# Substitutions in a minibinder against a Lysobacter SMI1/KNR4 family protein

The target is an SMI1/KNR4 family protein from Lysobacter, possibly a single domain of it.

Target sequence: MPFNSERTQTAETLLREPERFPSLPKRDRYWRRLLLWQFPAFVPYSSWALFVEREACWVRRLEHDRTRGLALDAADPDLYGAEARIDPAEAAELLADFTALSVPMFLPTQRFGLDGVRYGVAFGDGWCGTEATWWFDPGEAWRPLVEVYERTVERLEAVLPASTLRRSVE

Starting minibinder: GRRFSGSVLVDPEETTDEQIEAIARAQLARAREAAAALGEDTRFRLVIDRRVTLPNGEVVPYIAISVEAENPAR

Every structure and binding outcome discussed here comes from computational prediction, not measurement.

## Design 1: p.Leu9Phe

If p.Leu9Phe is introduced, predicted binding is severely impaired. In the parent (the best design so far, here the starting one), Leu9 sits on the binder's first strand. Its side chain nestles against target Phe21, Pro22 and Leu79, while its backbone hydrogen-bonds to target Asp78 and Leu79.

With Phe, the binder cannot be placed reliably. Both residues are hydrophobic, so the likely problem is shape: a broad, rigid ring may not fit where leucine does. Leu9 stays.

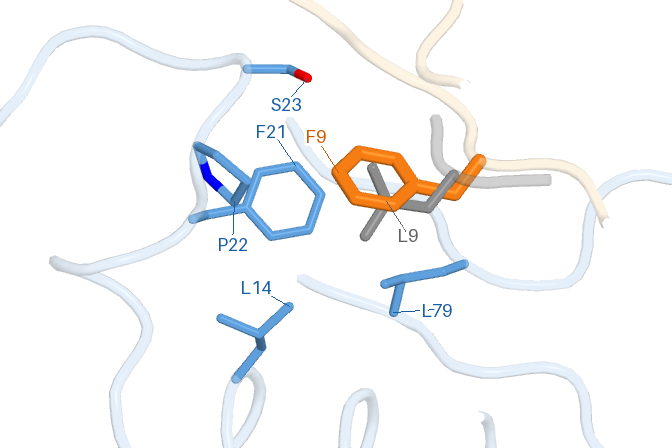
Close-up of p.Leu9Phe with target Phe21, Pro22 and Leu79, showing the old side chain in gray, the new one in orange and target residues in blue. Dashes in these pictures mark polar contacts in a single prediction; only those that persist from model to model count as bonds in the text.

## Design 2: p.Leu9Ile + p.Tyr62Phe

For binding to the target, p.Leu9Ile + p.Tyr62Phe is predicted to be harmful. The parent's Tyr62, in a loop, lies against target Arg7, Asp78 and Leu79, and hydrogen-bonds to Asp78 and the Arg7 backbone. The variant docks differently: Phe62 has no consistent partner, and Ile9 gives up leucine's contacts for a backbone hydrogen bond with target Glu83.

Both substitutions look conservative, but one moves a branch point next to the backbone and the other deletes a hydrogen-bonding hydroxyl. Either could be responsible, and neither is kept.

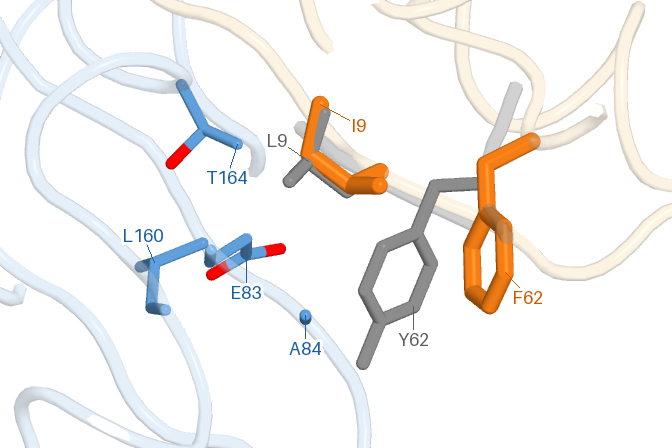
Close-up of p.Leu9Ile + p.Tyr62Phe with target Glu83, Ala84, Leu160 and Thr164, the parent overlaid on the variant's pose.

## Design 3: p.Gln19Glu

The p.Gln19Glu variant comes out as an equivalent binder in the prediction. Position 19, on the binder's first helix, rests against target Ala75 as either Gln or Glu. The two are nearly the same shape, and alanine offers no charge to attract or repel, which probably explains the tolerance.

Elsewhere, binder Arg2 picks up target Val159 while binder Phe4 loses target Thr164. The parent is unchanged.

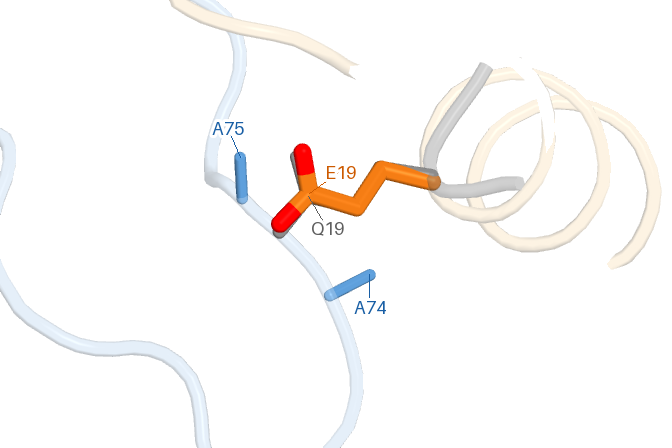
Close-up of p.Gln19Glu with target Ala74 and Ala75.

## Design 4: p.Gln19Glu + p.Ala64Leu

With p.Gln19Glu + p.Ala64Leu, the binder is expected to be much looser than the parent. Ala64, on the binder's third strand, only grazes target Ser23. Leu64 meets target Pro22 instead, but in a different binding pose, where Glu19 has left target Ala75.

Since p.Gln19Glu alone is neutral, suspicion falls on Leu64, at least in this pairing. There may be too little room for more than a small side chain. The pair is dropped.

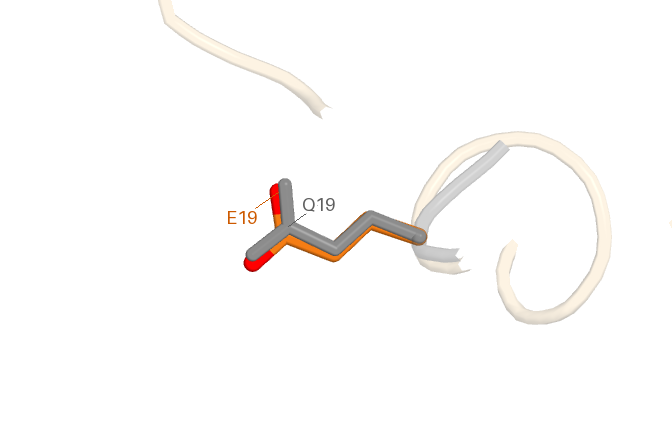
Close-up of p.Gln19Glu, the parent overlaid on the variant's pose, with no target residue near enough to draw.

## Design 5: p.Tyr62Ser

If p.Tyr62Ser goes in, the predicted verdict is weaker binding. Ser62 still hydrogen-bonds to target Arg7, but tyrosine's packing and its hydrogen bond to target Asp78 are gone. The losses spread: binder Asp11 gives up its salt bridge to target Arg7, and binder Val60 and Arg30 part from target Thr10 and Thr164, respectively.

A hydroxyl alone seems insufficient. The ring probably both fills space and holds that hydroxyl within reach of its partners. Tyr62 stays.

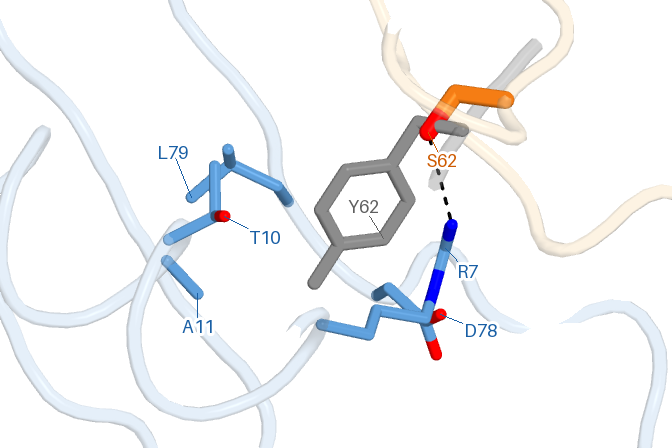
Close-up of p.Tyr62Ser with target Arg7, Thr10, Asp78 and Leu79.

## Design 6: p.Arg2Lys

For predicted binding, p.Arg2Lys is inconsequential. Arg2, in the binder's N-terminal loop, merely brushes target Arg85, and Lys2 makes no lasting contact. Exchanging one long, positive side chain for another probably matters little when neither has a real partner. The substitution is not carried forward.

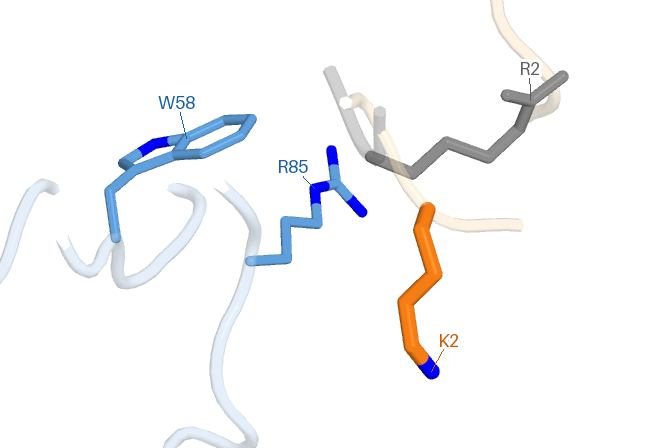
Close-up of p.Arg2Lys with target Trp58 and Arg85.

## Design 7: p.Ser5Val

The p.Ser5Val variant is modelled as a greatly impaired binder. Ser5, on the first strand, touches target Pro25 and pairs backbone to backbone with target Glu83. Val5 keeps both interactions and adds target Leu24. Farther away, binder Leu54 gains target Arg20, but binder Tyr62 loses its hydrogen bond to target Asp78.

Valine usually suits strands and hydrophobic neighbors, and the contacts don't fully explain so large a drop. Perhaps the added bulk shifts how the binder sits. Ser5 stays.

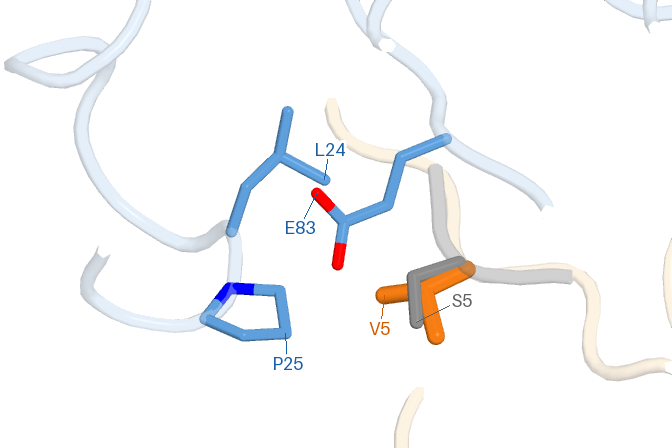
Close-up of p.Ser5Val with target Leu24, Pro25 and Glu83.

## Design 8: p.Ile23Val

With p.Ile23Val, the binder is expected to be on par with the parent. Ile23, on the first helix, leans on target Pro77. Valine, one carbon shorter, only skims target Ala75, Pro77 and Arg167.

Binder Ala34 gains a contact with target Thr164, while binder Phe4 loses that residue and binder Arg30 loses target Arg167. This part of the interface apparently tolerates a little slack, but nothing is gained overall, so Ile23 remains.

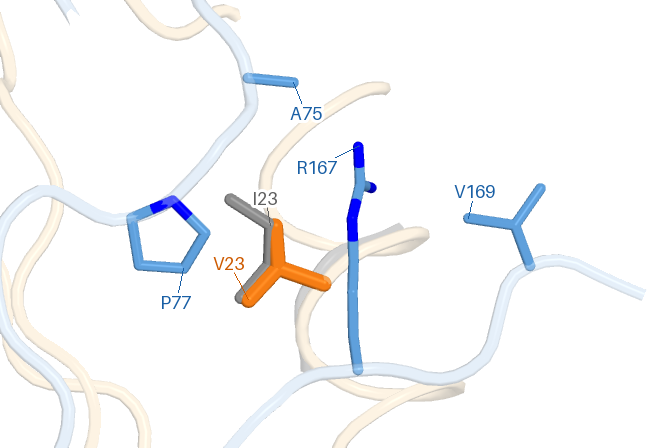
Close-up of p.Ile23Val with target Ala75, Pro77, Arg167 and Val169.

## Design 9: p.Arg2Gly + p.Val47Ala

If p.Arg2Gly + p.Val47Ala is introduced, predicted binding improves. Where Arg2 has only a glancing contact with target Arg85, Gly2 forms a backbone-to-backbone hydrogen bond with it. Position 47, on the binder's second strand, has no regular contact with the target as either Val or Ala.

Glycine may free the backbone to extend its pairing along the target strand, and it removes a positive charge near Arg85, which the neutral lysine substitution retains. Still, Ala47 could act through the binder's own fold, so the credit belongs to the pair. This design becomes the parent.

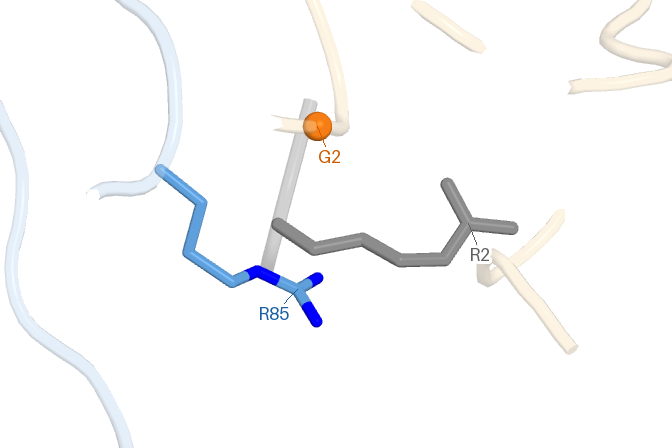
Close-up of p.Arg2Gly with target Arg85, the earlier binder overlaid on the variant's pose.

## Design 10: p.Pro55Trp

For binding to the target, p.Pro55Trp is predicted to be very harmful. Pro55 sits in a binder loop against target Arg20. With Trp there, no trustworthy docking emerges, so there are no new contacts to interpret.

Proline restricts the backbone and may hold this loop in shape. Tryptophan removes that restraint and adds a lot of bulk, either of which could be the cause. Pro55 stays.

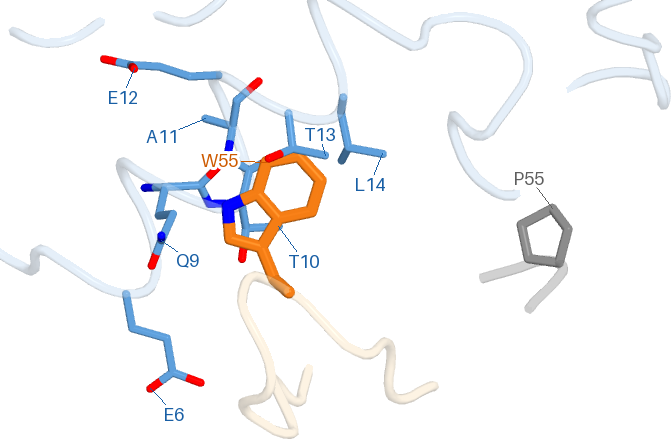
Close-up of p.Pro55Trp with target Glu6 and Gln9 through Leu14, the variant overlaid on the parent's pose.

## Design 11: p.Tyr62Gln

The p.Tyr62Gln variant is a far poorer binder by prediction. The parent's Tyr62 lies against target Arg7, Asp78 and Leu79 and hydrogen-bonds to Asp78, whereas the Gln variant has no dependable placement.

Glutamine can hydrogen-bond, but it is flexible and lacks a flat aromatic face. Taken with the Ser result and, more tentatively, the Phe-containing pair, this suggests that the site wants both ring and hydroxyl. Tyr62 is retained.

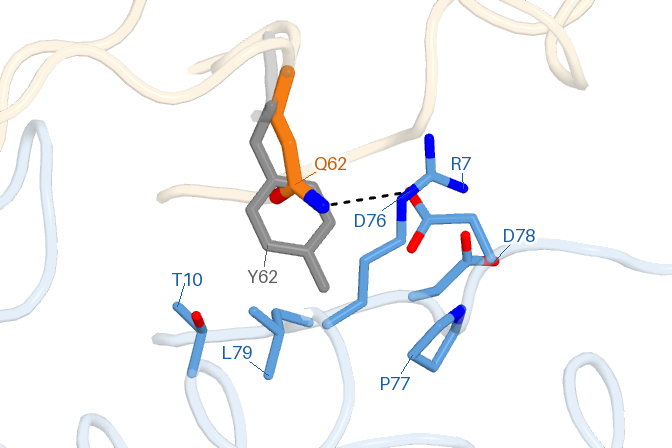
Close-up of p.Tyr62Gln with target Arg7, Thr10, Asp78 and Leu79.

## Design 12: p.Leu54Met + p.Ala64Tyr

With p.Leu54Met + p.Ala64Tyr, expect a much looser binder than the parent. Originally, loop residue Leu54 covers target Pro22 and Ala64 lies just within reach of target Ser23. The variant adopts another pose, with Met54 against target Ser163 and Tyr64 only grazing target Thr164.

As in design 4, enlarging position 64 coincides with relocation, which fits the idea of limited room. Met54 is not tested alone, however, and may contribute. Neither is kept.

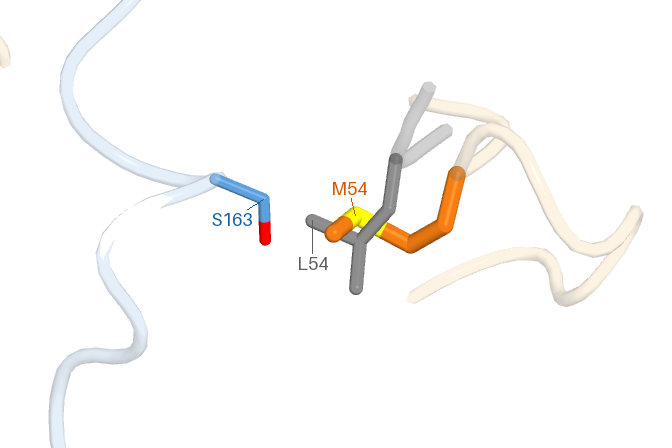
Close-up of p.Leu54Met with target Ser163, the parent overlaid on the variant's pose.

## Design 13: p.Ser5Arg

If p.Ser5Arg is introduced, predicted binding falls sharply. Arg5 preserves the contact with target Pro25 and the backbone bond to target Glu83, and even adds a salt bridge to Glu83. But it also comes close to the like charge of target Arg27.

Binder Ser7 loses target Phe21 and its hydrogen bond to the target's Pro22 backbone, and binder Pro55 loses target Arg20, although binder Tyr62 gains target Thr10. Repulsion may play a part, but uncharged valine also fares badly, so size is the likelier common cause. The parent stands.

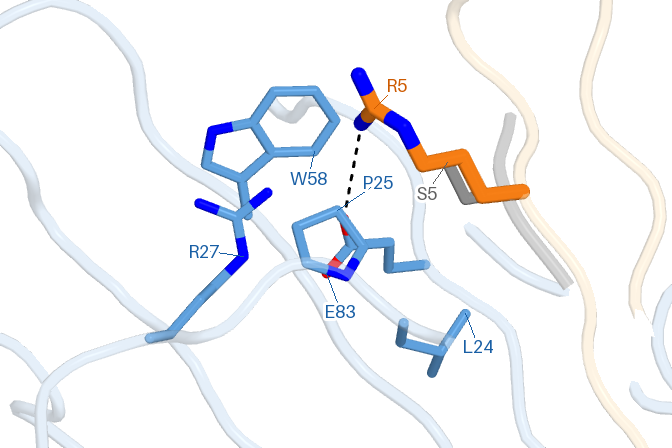
Close-up of p.Ser5Arg with target Leu24, Pro25, Arg27 and Glu83.

## Design 14: p.Glu58Arg

For predicted binding, p.Glu58Arg makes no real difference. Glu58, in a binder loop, is only marginally in touch with target Arg20, and Arg58 finds no stable partner. That a full charge reversal is tolerated suggests a side chain facing mostly solvent. Glu58 is left in place.

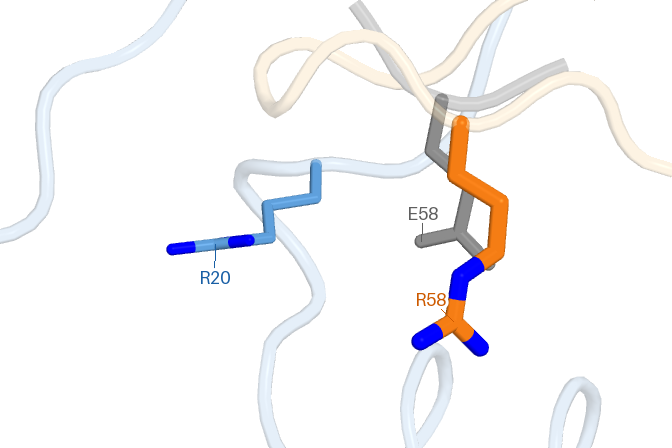
Close-up of p.Glu58Arg with target Arg20.

## Design 15: p.Ser7Phe + p.Thr15Trp

The p.Ser7Phe + p.Thr15Trp variant is modelled as a severely impaired binder. Ser7, on the first strand, tucks against target Phe21, Ser23 and Leu24, hydrogen-bonds to the target's Pro22 backbone, and pairs its own backbone with target Gly81. Thr15, in a loop, lightly touches target Arg68 and Ala75.

The variant sits differently. Phe7 makes backbone bonds with target Gly81 and Glu83 and meets target Ala82, Thr164 and Leu165, while Trp15 lands on target Trp58 and Arg85. A ring plausibly cannot fit serine's niche, but the two effects cannot be separated. Both substitutions are discarded.

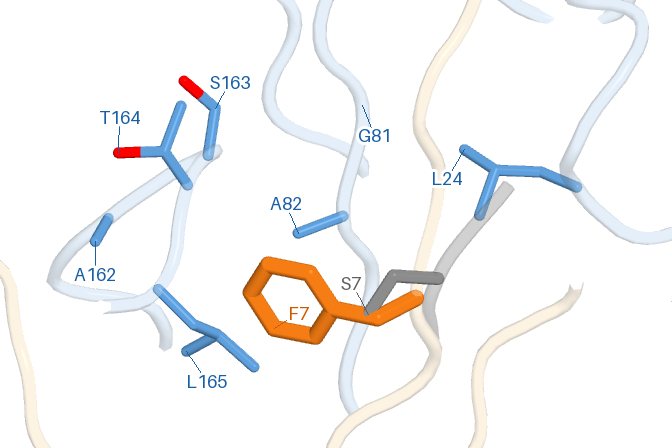
Close-up of p.Ser7Phe with target Leu24, Gly81, Ala82, Thr164 and Leu165, the parent overlaid on the variant's pose.

## Design 16: p.Ser7Asp

With p.Ser7Asp, the binder is expected to be far looser than the parent, and its position on the target becomes uncertain. Serine's hydroxyl can donate a hydrogen bond to the backbone carbonyl of target Pro22. Aspartate's carboxylate cannot, and it would put a charge beside target Phe21 and Leu24.

Asp and Phe are both larger than serine and both lack its donor, so the site seems to need something small that can make this bond. Ser7 stays.

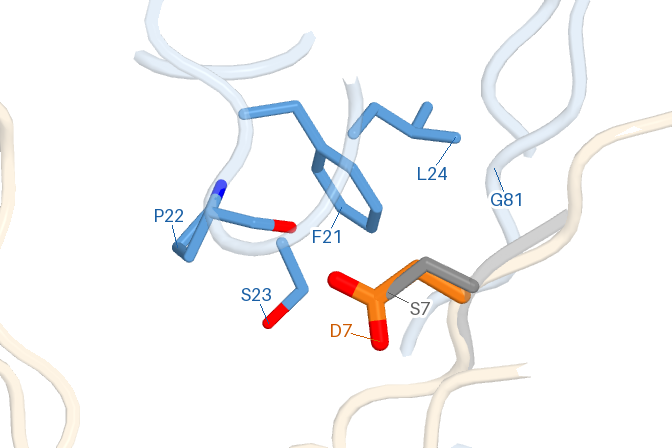
Close-up of p.Ser7Asp with target Phe21, Pro22, Ser23, Leu24 and Gly81.

## Design 17: p.Ser5Ile + p.Glu14Asp

If p.Ser5Ile + p.Glu14Asp is introduced, the predicted verdict is a large impairment. Like valine, Ile5 keeps target Pro25 and Glu83 and adds target Leu24. In a binder loop, Glu14 has a salt bridge to target Arg68, which the shorter Asp14 loses, leaving only a faint contact with target Ala74.

Binder Ser7 again loses its hold on target Phe21 and the Pro22 backbone, and binder Ser66 leaves target Ser23. This echoes design 13 and fits crowding at position 5, though the lost salt bridge may also matter. The pair is not kept.

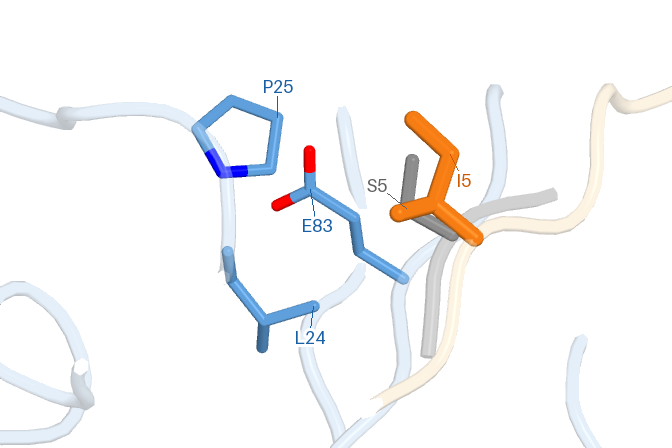
Close-up of p.Ser5Ile with target Leu24, Pro25 and Glu83.

## Design 18: p.Ala34Ile

For binding to the target, p.Ala34Ile is predicted to be beneficial. Ala34, on the first helix, hardly reaches target Thr164, which is also helical. Ile34 settles properly against it.

The longer hydrophobic side chain probably fills a gap beside threonine's methyl group without displacing the paired strands. The substitution is carried forward.

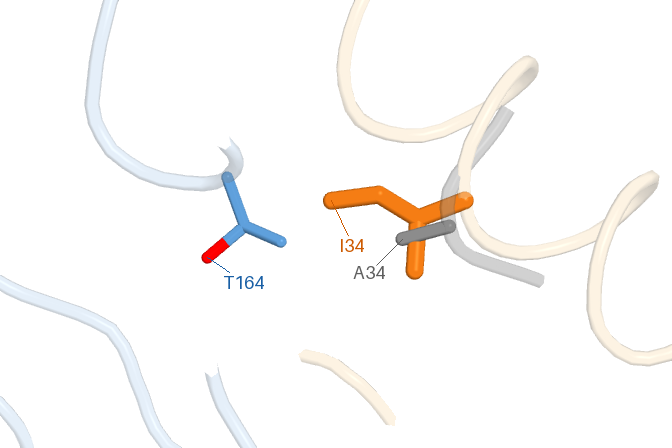
Close-up of p.Ala34Ile with target Thr164.

## What this target wants from a binder

The best design overall is p.Arg2Gly + p.Ala34Ile + p.Val47Ala. It is predicted to bind much better than the starting minibinder, with a confidently modelled interface.

Final sequence: GGRFSGSVLVDPEETTDEQIEAIARAQLARAREIAAALGEDTRFRLAIDRRVTLPNGEVVPYIAISVEAENPAR

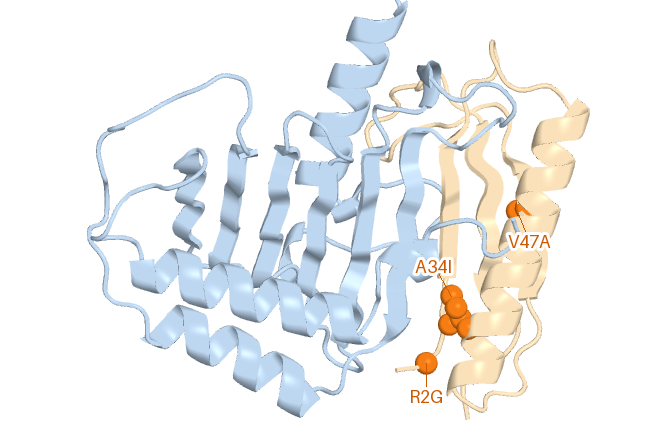
The whole final complex, with the target in pale blue, the binder in pale orange and the side chains that differ from the start as orange spheres.

The predictions favor a binder that pairs its backbone with the target strand running from Asp78 to Arg85, through binder Leu9, Ser7, Ser5 and Gly2. Along that stretch they favor a small residue at 5, a small hydrogen-bond donor at 7, and leucine at 9 against target Phe21, Pro22 and Leu79. Binder Phe4, Val8 and Val10 add hydrophobic contacts, though they are not varied here.

Around this core, the predictions favor Tyr62 for its ring and its hydrogen bond to target Asp78, Pro55 against target Arg20, and a larger hydrophobic side chain such as Ile34 against target Thr164. Binder Asp11 keeps its salt bridge to target Arg7. Gly2 is supported only together with Ala47, while positions 19, 23 and 58 tolerate the substitutions tried.

They disfavor extra bulk at 5, 9 and probably 64, a negative charge or probably a ring at 7, and replacing Pro55 or Tyr62. Above all, they favor preserving the existing fit, since a new contact or salt bridge seems worth little if it disturbs the ones around it.